# Nanobody edits against a Myxococcota putative restriction endonuclease domain

The target was a putative restriction endonuclease domain-containing protein from Myxococcota, and the sequence used may represent a single domain of it. The binding site combined the exposed edge of a β-strand with neighbouring loops and helices rich in hydrophobic residues.

Target sequence: MRKAAVYAAAGIPEYWIVNLHDDVVEVSRAPQREARAYTETRVARRGERLELVALPGTSAAVDDLLPED

Starting binder, a 124-residue nanobody (VHH): QVQLVESGGGSVQAGGSLRLSCAASGSTFSSYIYAWFRQAPGKGREGVAVILRKAFYADAVKGRFTISQDNAKNTLYLQMNSLKPEDTAMYYCAAIDPGDDPNSWEFLSPFDYWGQGTQVTVSS

Co-folded model of the target and the binder:
């Protein structure tokens, strides 16, 4: 929670938490520096895909980011 | 903190191969997420490959480049085969600290730590 505010205030375009407890990837985008918050959030689950900002046009399956069942 | 130093760049003819190395020093090498980026003259820096749980590649290099880590040597590698003139660029290794929480890890864009780069020039 605190790290997201620091990252948004710094203008980091995209921030993920790979949440191993809940087995999801939490994606935050569209930082607002003054609000110190991201305005776009998404929870991605197994069976979904995410685009890798570092590799535009490339997607990763959430299953490949999480440990095997 | 991690410090990154690239090596292995050079000039090669199209169709040739090079292996880039990135030596990491500082804290725990194996706990960071690593990637290779490149920047051609007059262009923005673009991602080439990243190691998460699995390796992921830009479409332009799939099947030709391989990213790998040797945790015993604290070294990240990029094996580049079938090189093309459009692969000419300054290549950078980069790292991000995914955090200390055993139940979650973090991934940022852009990466926090960068090397100085190593030049790869591919001539036709």
């Amino acid at each position: 929670m605190r790290k997201a505010a620091v990252y948004a205030a710094a203008g980091i375009p995209e921030y993920w938490i790979v949440n191993l407890h809940d087995d999801v990837v939490e994606v935050s985008r569209a930082p607002q520096r003054e609000a110190r918050a991201y305005t776009e959030t998404r929870v991605a689950r197994r069976g979904e895909r995410l685009e890798l900002v570092a590799l535009p046009g490339t997607s990763a399956a959430v299953d490949d980011l999480l440990p095997e069942d | 903190q991690v410090q990154l130093v690239e090596s292995g760049g050079g000039s090669v003819q199209a169709g040739g191969s090079l292996r880039l190395s990135c030596a990491a020093s500082g804290s725990t090498f194996s706990s960071y997420i690593y990637a290779w980026f490149r920047q051609a003259p007059g262009k923005g820096r673009e991602g080439v490959a990243v190691i998460l749980r699995k390796a992921f590649y830009a479409d332009a290099v799939k099947g030709r480049f391989t990213i790998s880590q040797d945790n015993a040597k604290n070294t990240l590698y990029l094996q580049m085969n079938s090189l093309k003139p459009e692969d000419t660029a300054m290549y950078y290794c980069a790292a991000i600290d995914p955090g200390d929480d055993p139940n979650s890890w973090e991934f940022l864009s852009p990466f926090d730590y960068w090397g100085q780069g190593t030049q790869v020039t591919v001539s036709s």

Residues were numbered sequentially along each chain, without an antibody numbering scheme. All structures and changes in binding were computed, and none was confirmed by measurement.

In the starting complex, the binder's third complementarity-determining loop (CDR3) lay along the target strand. Its Asn103, Trp105, Phe107 and Ser109 made backbone hydrogen bonds to the target segment from Glu14 to His21. CDR2 covered a patch that included target Leu55, Ala60 and Asp64 through Pro67. Each design was made from the best one so far, called the parent, and compared with it.

## The CDR3 strand and adjoining CDR2

The Asn103→Gly variant was predicted to bind the target worse than the starting nanobody, which remained the parent. Asn103 had paired its backbone with target Leu20 and His21. The glycine variant could not be placed reliably on the target, so its contacts were uncertain. Glycine can form the same backbone bonds, but its flexibility may have made this end of the strand harder to hold in position.

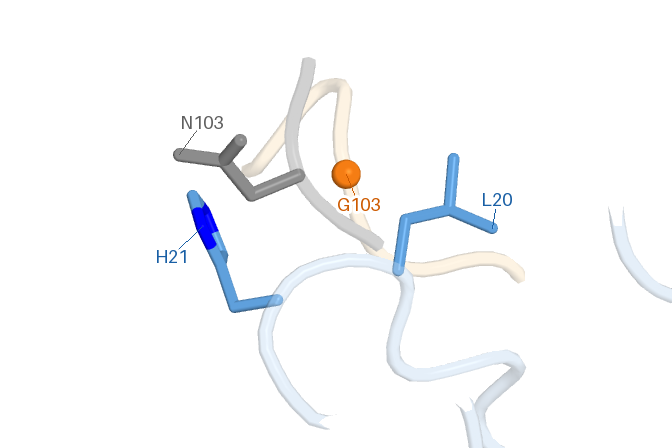
Asn103→Gly near target Leu20 and His21, with the old side chain in gray, the new one in orange and target residues in blue. These views use one predicted model apiece and draw its polar contacts as dashes; a bond that most other predictions lack is treated as absent in the text.

The Pro110→Glu variant was built from the same parent. It was the stronger predicted binder and was carried forward. Proline had rested against target Ile12 and Pro13, whereas glutamate kept only the Pro13 contact. The adjacent binder Ser109, however, gained packing against target Glu14 and a further hydrogen bond to its backbone. Removing the rigid proline ring may have let this end of CDR3 settle against the target strand.

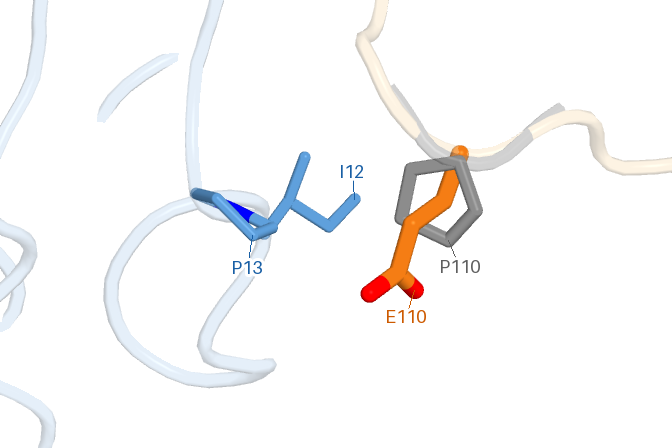
Pro110→Glu beside target Ile12 and Pro13.

Carrying Arg53→Tyr and Trp105→Tyr, the modelled complex appeared more stable than that of the parent, and both edits were kept. In CDR2, Tyr53 retained the arginine's contacts with target Leu66 and Pro67, although both this position and binder Leu52 lost their packing against target Leu65. In CDR3, Tyr105 preserved the tryptophan's backbone pairing with target Val18 and its packing against target Val18 and Leu20. It also added a hydrogen bond to the backbone of target Leu65. A ring tipped with a hydroxyl plausibly suited this hydrophobic surface bordered by exposed backbone, but neither edit was tested alone.

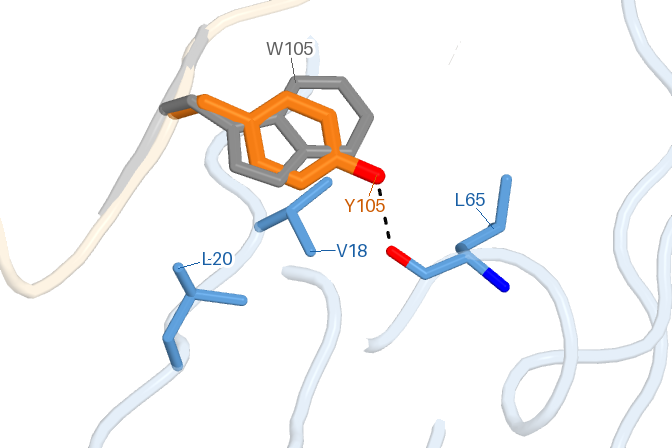
Trp105→Tyr with target Val18, Leu20 and Leu65.

## The CDR3 segment leading into the strand

With Ile96→Met and Pro98→Arg, the binder was predicted to grip the target better, and it became the parent. Neither CDR3 position made a persistent contact with the target before or after the edits, so direct contacts did not explain the gain. An effect on the shape of the loop was possible.

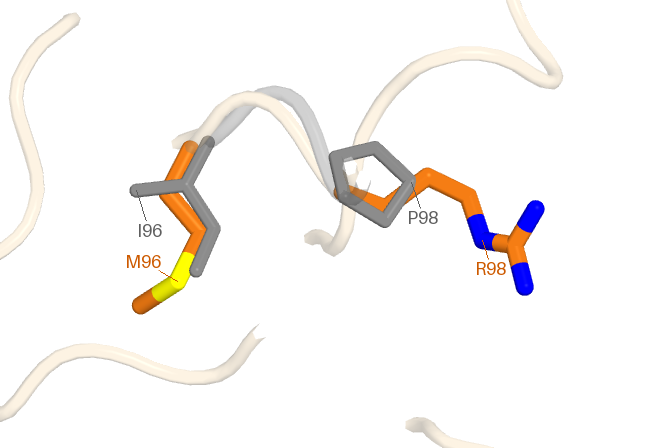
Ile96→Met and Pro98→Arg, with no target residue near enough to be drawn.

The Pro102→Leu variant was predicted to bind less well than the parent and was set aside. Proline had only grazed target Leu20, and leucine found no lasting contact. Binder Asn103 gained a backbone hydrogen bond with target His21, while binder Glu110 lost its contact with target Pro13. The proline may have mattered more for restraining the loop than for touching the target.

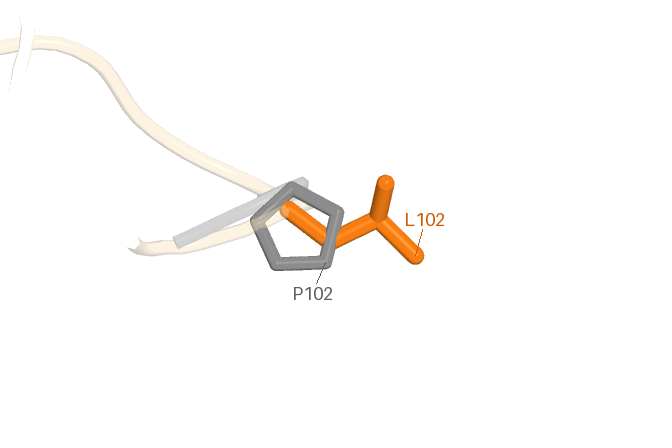
Pro102→Leu, with no target residue close enough to appear.

A design with Pro102→Arg and Ser104→Lys was built from the parent. Toward the target, it was the weaker binder in the prediction and was not kept. Arg102 brushed target Leu20 much as proline had. Ser104 had lightly touched target Ile17 through Leu20, whereas lysine packed against Ile17. The backbone bond between binder Asn103 and target His21 appeared again. These added contacts apparently did not repay the cost of replacing the proline, the small serine or both.

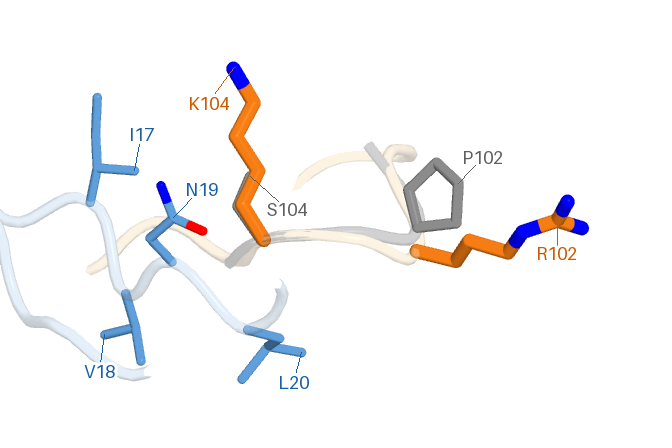
Ser104→Lys and Pro102→Arg along target Ile17, Val18, Asn19 and Leu20.

Carrying Pro102→Thr and Ser104→Asn, the computed complex appeared far less stable, and the parent was retained. Thr102 lost the proline's slight contact with target Leu20. Asn104 exchanged the serine's light contacts for packing against target Ile17, and binder Asn103 came to rest on target His21. The contacts did not account for so large a decline. Every design lacking Pro102 fared worse, consistent with a role in shaping the loop, although only the leucine edit isolated that position.

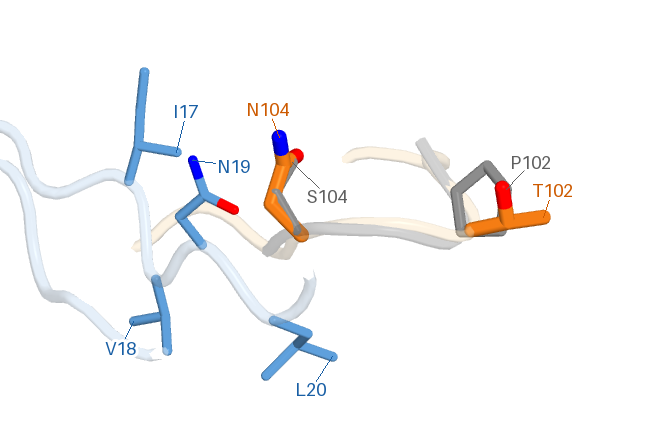
Ser104→Asn and Pro102→Thr beside the target segment from Ile17 to Leu20.

## CDR2 and CDR3 around target Leu20, Asp64 and Leu65

With Lys54→Asn and Phe56→Ile in CDR2, the binder was predicted to grip the target far better, and both edits were carried forward. Lys54 had formed a salt bridge with target Asp64. Asparagine gave that up but stayed against the same residue, hydrogen bonding to its backbone through both main chain and side chain. Phe56 had spread across target Leu52, Ala60, Asp64 and Leu65, whereas isoleucine packed against Ala60 alone.

Elsewhere, binder Phe37, Leu52 and Phe107 gained packing against target Leu55, Leu65 and Ala54, respectively. Binder Tyr57 lost its backbone hydrogen bond to target Thr58, and binder Ser109 and Glu110 lost some packing. The smaller side chains may have let CDR2 sit closer to the target backbone, but their contributions could not be separated.

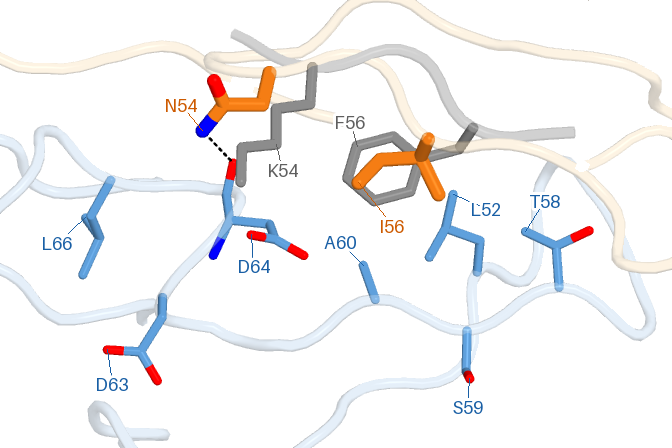
Phe56→Ile and Lys54→Asn among target residues including Leu52, Ala60 and Asp64.

The variant combining Leu52→Asn and Asn103→Tyr was predicted to bind worse than this new parent and was dropped. Binder Leu52 had packed against target Leu65, while asparagine only skimmed target Asp64. Tyr103 kept the backbone pairing with target Leu20. Nearby, binder Tyr53 lost target Leu65, and binder Asn54 exchanged its main-chain pairing with target Asp64 for a bond to the backbone of target Leu66. These shifts suggested that a polar residue at position 52 suited the hydrophobic patch poorly, though a cost from Tyr103 could not be excluded.

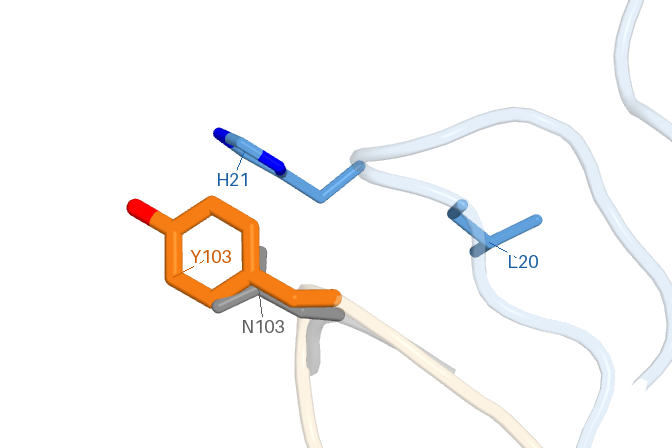
Asn103→Tyr next to target Leu20 and His21.

The Tyr105→Arg variant was made from the parent. It was by far the weaker predicted binder and was rejected. Arginine preserved the backbone pairing with target Val18, but lost the ring's packing against target Val18 and Leu20 and the hydrogen bond to target Leu65. Binder Tyr53 picked up a contact with target Leu20, while binder Ser109 and Glu110 lost packing. This single edit indicated that backbone pairing was not enough at position 105. The hydrophobic surface probably favored an aromatic ring, which both tryptophan and tyrosine had supplied.

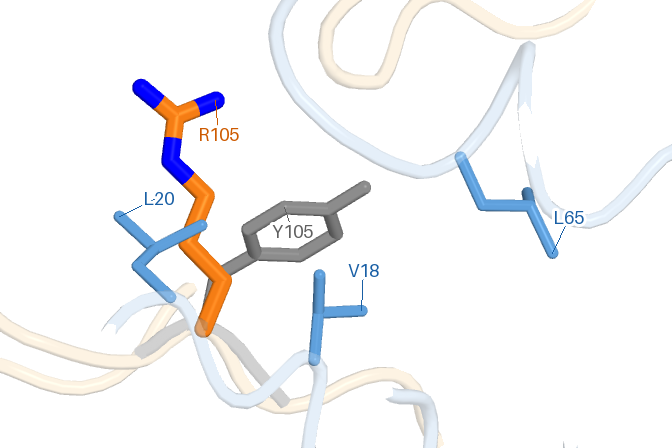
Tyr105→Arg with target Val18, Leu20 and Leu65.

Carrying Asp101→Asn, the modelled complex appeared about as stable as that of the parent, and the edit was not adopted. Neither residue held a steady contact with the target, which fitted the small effect of removing this CDR3 charge.

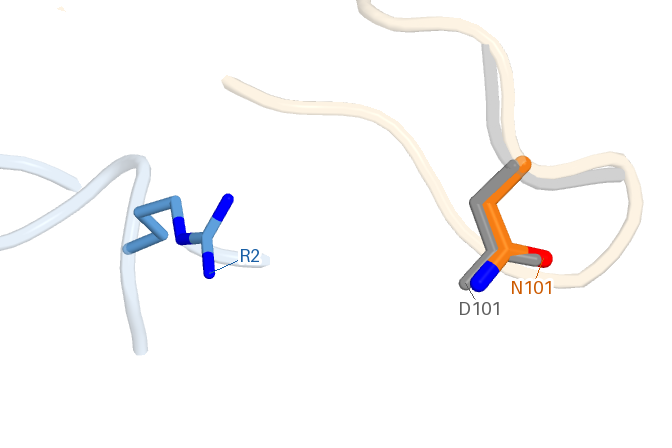
Asp101→Asn shown with target Arg2.

With Leu52→Trp, the binder was expected to grip the target far worse, and the parent stood. Tryptophan kept the contact with target Leu65 and also reached target Leu52. However, binder Asn54 lost its hydrogen bonds to the backbone of target Asp64. The bulky ring probably displaced the neighbouring part of CDR2. Together with the asparagine design, this suggested that binder position 52 needed a hydrophobic side chain of moderate size.

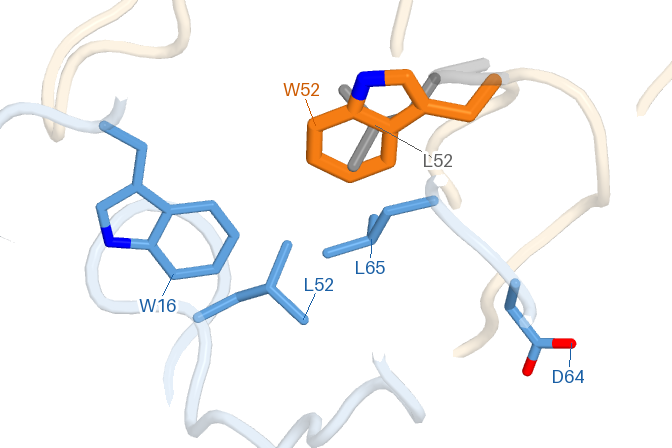
Binder Leu52→Trp amid target Trp16, Leu52, Asp64 and Leu65.

## The patches around target Leu55, Ala60 and Tyr15

The variant with Ile56→Ala and Ser104→Gly was predicted to bind far worse and was discarded. Ala56 still packed against target Ala60, and Gly104 touched only Val18 and Leu20 of the target segment that serine had brushed. Binder Tyr105 lost its packing against target Leu20, although binder Ala58 and Asn103 gained hydrogen bonds to target Thr58 and His21, respectively. Reduced hydrophobic bulk in CDR2, a looser CDR3 or both could have caused the decline.

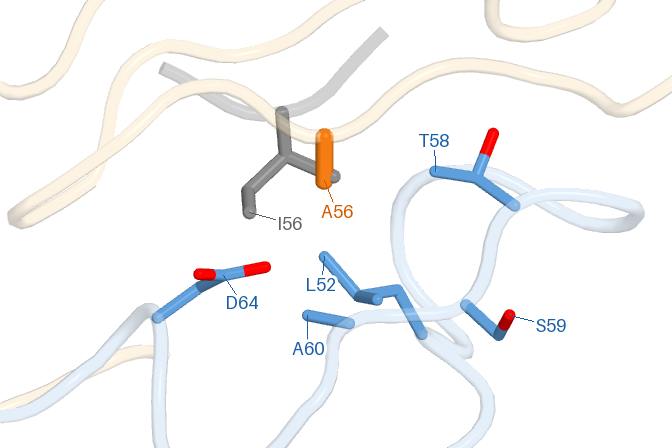
Ile56→Ala near target Leu52, Thr58, Ser59, Ala60 and Asp64.

A design pairing Ile56→Ala with Phe111→Tyr was built from the parent. It was computed to be much the weaker binder and was not kept. This time alanine made only glancing contact with target Ala60 and its surroundings. In CDR3, Phe111 had covered target Ala54 and Leu55, but tyrosine retained only Ala54. Binder Asn54 also lost its side-chain bond to the backbone of target Asp64. The shared alanine in these two designs suggested that it underfilled the site, although the added hydroxyl at position 111 may also have been unwelcome on a nonpolar surface.

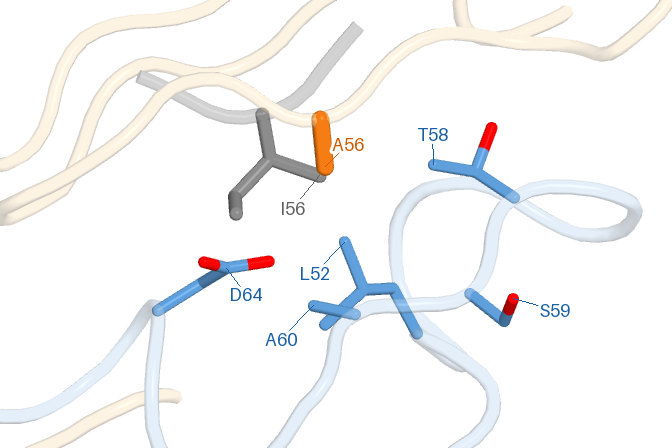
Ile56→Ala with target Leu52, Asp64 and the stretch from Thr58 to Ala60.

Carrying Glu106→Leu and Leu108→Gly, the predicted complex appeared far less stable, and the parent was unchanged. Glu106 had hydrogen bonded to target Tyr7 and Tyr15, while Leu108 had nestled against target Tyr7, Ile12 and Tyr15. Leu106 took over that packing but could not supply the hydrogen bonds, and Gly108 scarcely reached target Pro13 and Ala54. The binder shifted on the target: its Asn103 paired with target Val18 instead of Leu20, and its Tyr105 lost the backbone bond to Val18. A new salt bridge from binder Asp101 to target Lys3 did not compensate. The original pair of side chains may therefore have helped keep the strands in register.

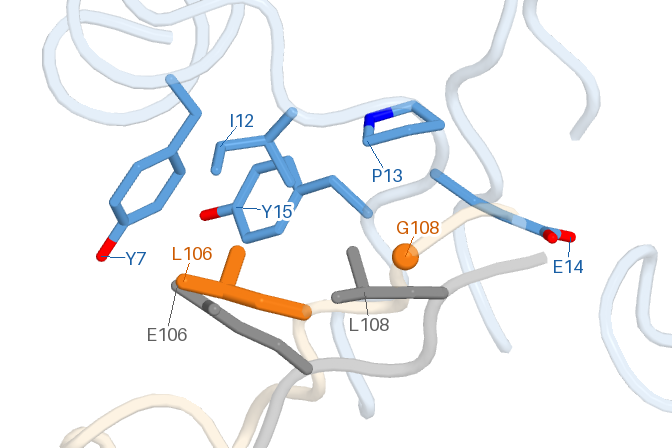
Glu106→Leu and Leu108→Gly, with the old binder overlaid on the new pose, beside target Tyr7 and Ile12 through Tyr15.

With Ile56→Val and Glu110→Arg, the binder was predicted to hold the target far more weakly, and neither edit was retained. Valine still contacted target Ala60, arginine still contacted target Ile12, and binder Ser109 gained packing against target Glu14. The contacts thus left the result unexplained. The shorter side chain at position 56 and the charge reversal at position 110, near the acidic target Glu14, were both possible causes.

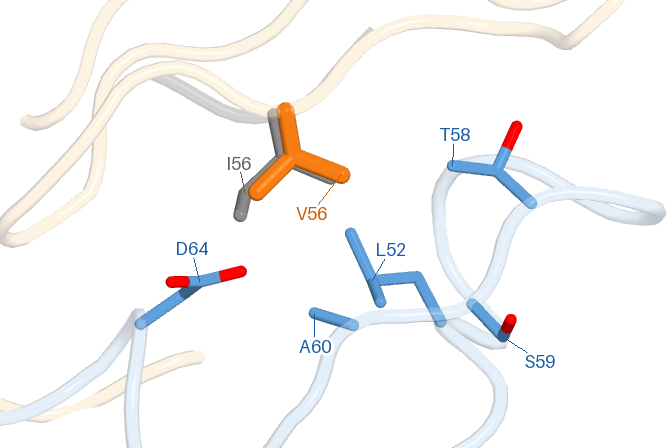
Ile56→Val facing target Leu52, Thr58, Ser59, Ala60 and Asp64.

The Glu106→Asp variant was predicted to bind about as well as the parent, so glutamate stayed. Aspartate kept the hydrogen bond and packing with target Tyr15, lost the bond to target Tyr7 and formed a salt bridge with target Lys3. Binder Glu110 lost its contact with target Ile12. The exchanges appeared to balance, suggesting that either acidic residue could serve here.

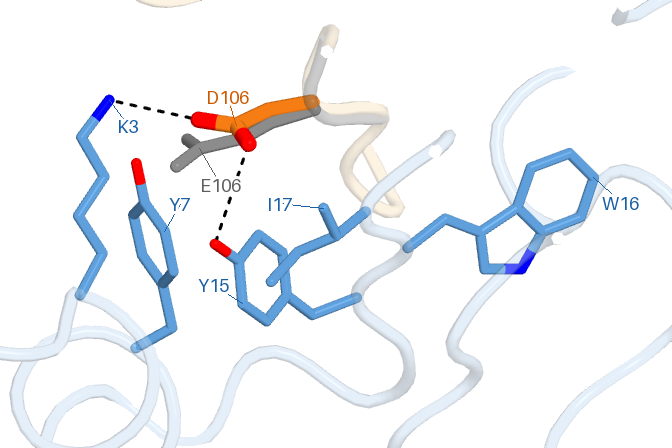
Glu106→Asp among target residues including Lys3, Tyr7 and Tyr15.

The Val50→Ile variant was derived from the parent. It was the weaker predicted binder and was set aside. Both CDR2 side chains packed against target Leu55. With isoleucine, the side chain of binder Asn54 bonded to the side chain of target Asp64 instead of its backbone, and binder Ser109 and Glu110 lost packing against target Pro13 and Ile12. The extra carbon may have nudged an already snug interface out of position.

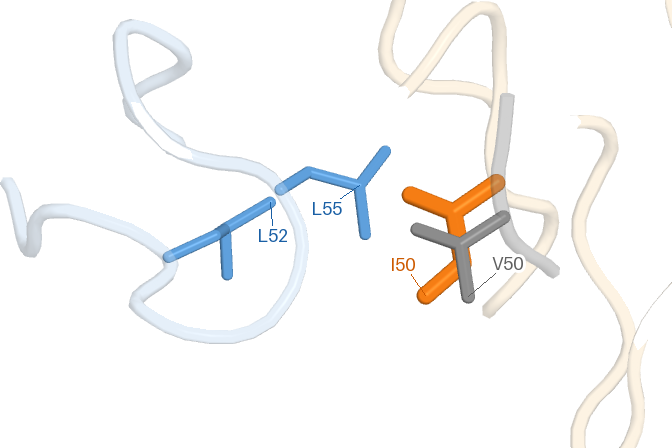
Val50→Ile beside target Leu52 and Leu55.

## The whole interface

The best design overall was the one formed when Lys54→Asn and Phe56→Ile joined Arg53→Tyr, Ile96→Met, Pro98→Arg, Trp105→Tyr and Pro110→Glu. It was predicted to bind far better than the starting nanobody, and its interface was modelled with confidence.

Final sequence: QVQLVESGGGSVQAGGSLRLSCAASGSTFSSYIYAWFRQAPGKGREGVAVILYNAIYADAVKGRFTISQDNAKNTLYLQMNSLKPEDTAMYYCAAMDRGDDPNSYEFLSEFDYWGQGTQVTVSS

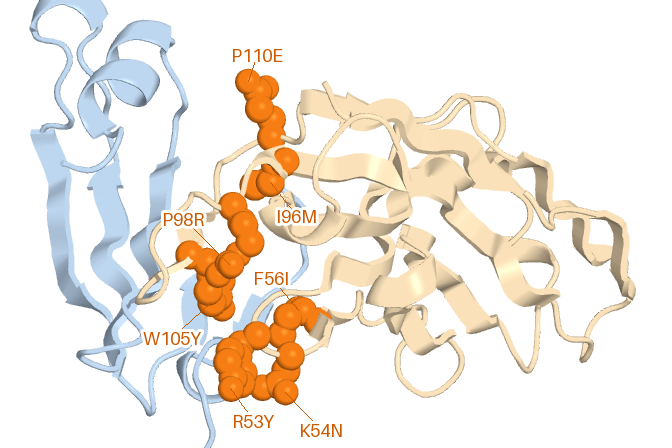
The whole final complex, with the target in pale blue, the binder in pale orange and side chains that differ from the start as orange spheres.

The predictions favored a CDR3 that paired with the target strand, with binder positions 103, 105, 107 and 109 bonded to the backbone of target Leu20, Val18, Trp16 and Glu14. Along that strand, the preferred binder had tyrosine at 105 for aromatic packing and a hydrogen bond, an acidic residue at 106 facing target Tyr15, leucine at 108 against target Tyr7 and Ile12, and glutamate at 110. Binder Phe107 and Phe111 covered the nonpolar surface around target Ala54. Keeping Pro102, Asn103 and Ser104 was also favored, as was the Met96 and Arg98 pair, perhaps for loop shape.

In CDR2, the predictions favored close fit over bulk: Val50, Leu52 and Ile56 against target Leu55, Leu65 and Ala60, Tyr53 over target Leu65 through Pro67, and Asn54 bonded to the backbone of target Asp64. Single edits argued against larger side chains at binder positions 50 and 52, leucine at 102, glycine at 103 and arginine at 105. Paired edits argued less directly against a polar residue at 52, anything smaller than isoleucine at 56, arginine at 110, tyrosine at 111, and removing the acid at 106 together with the leucine at 108.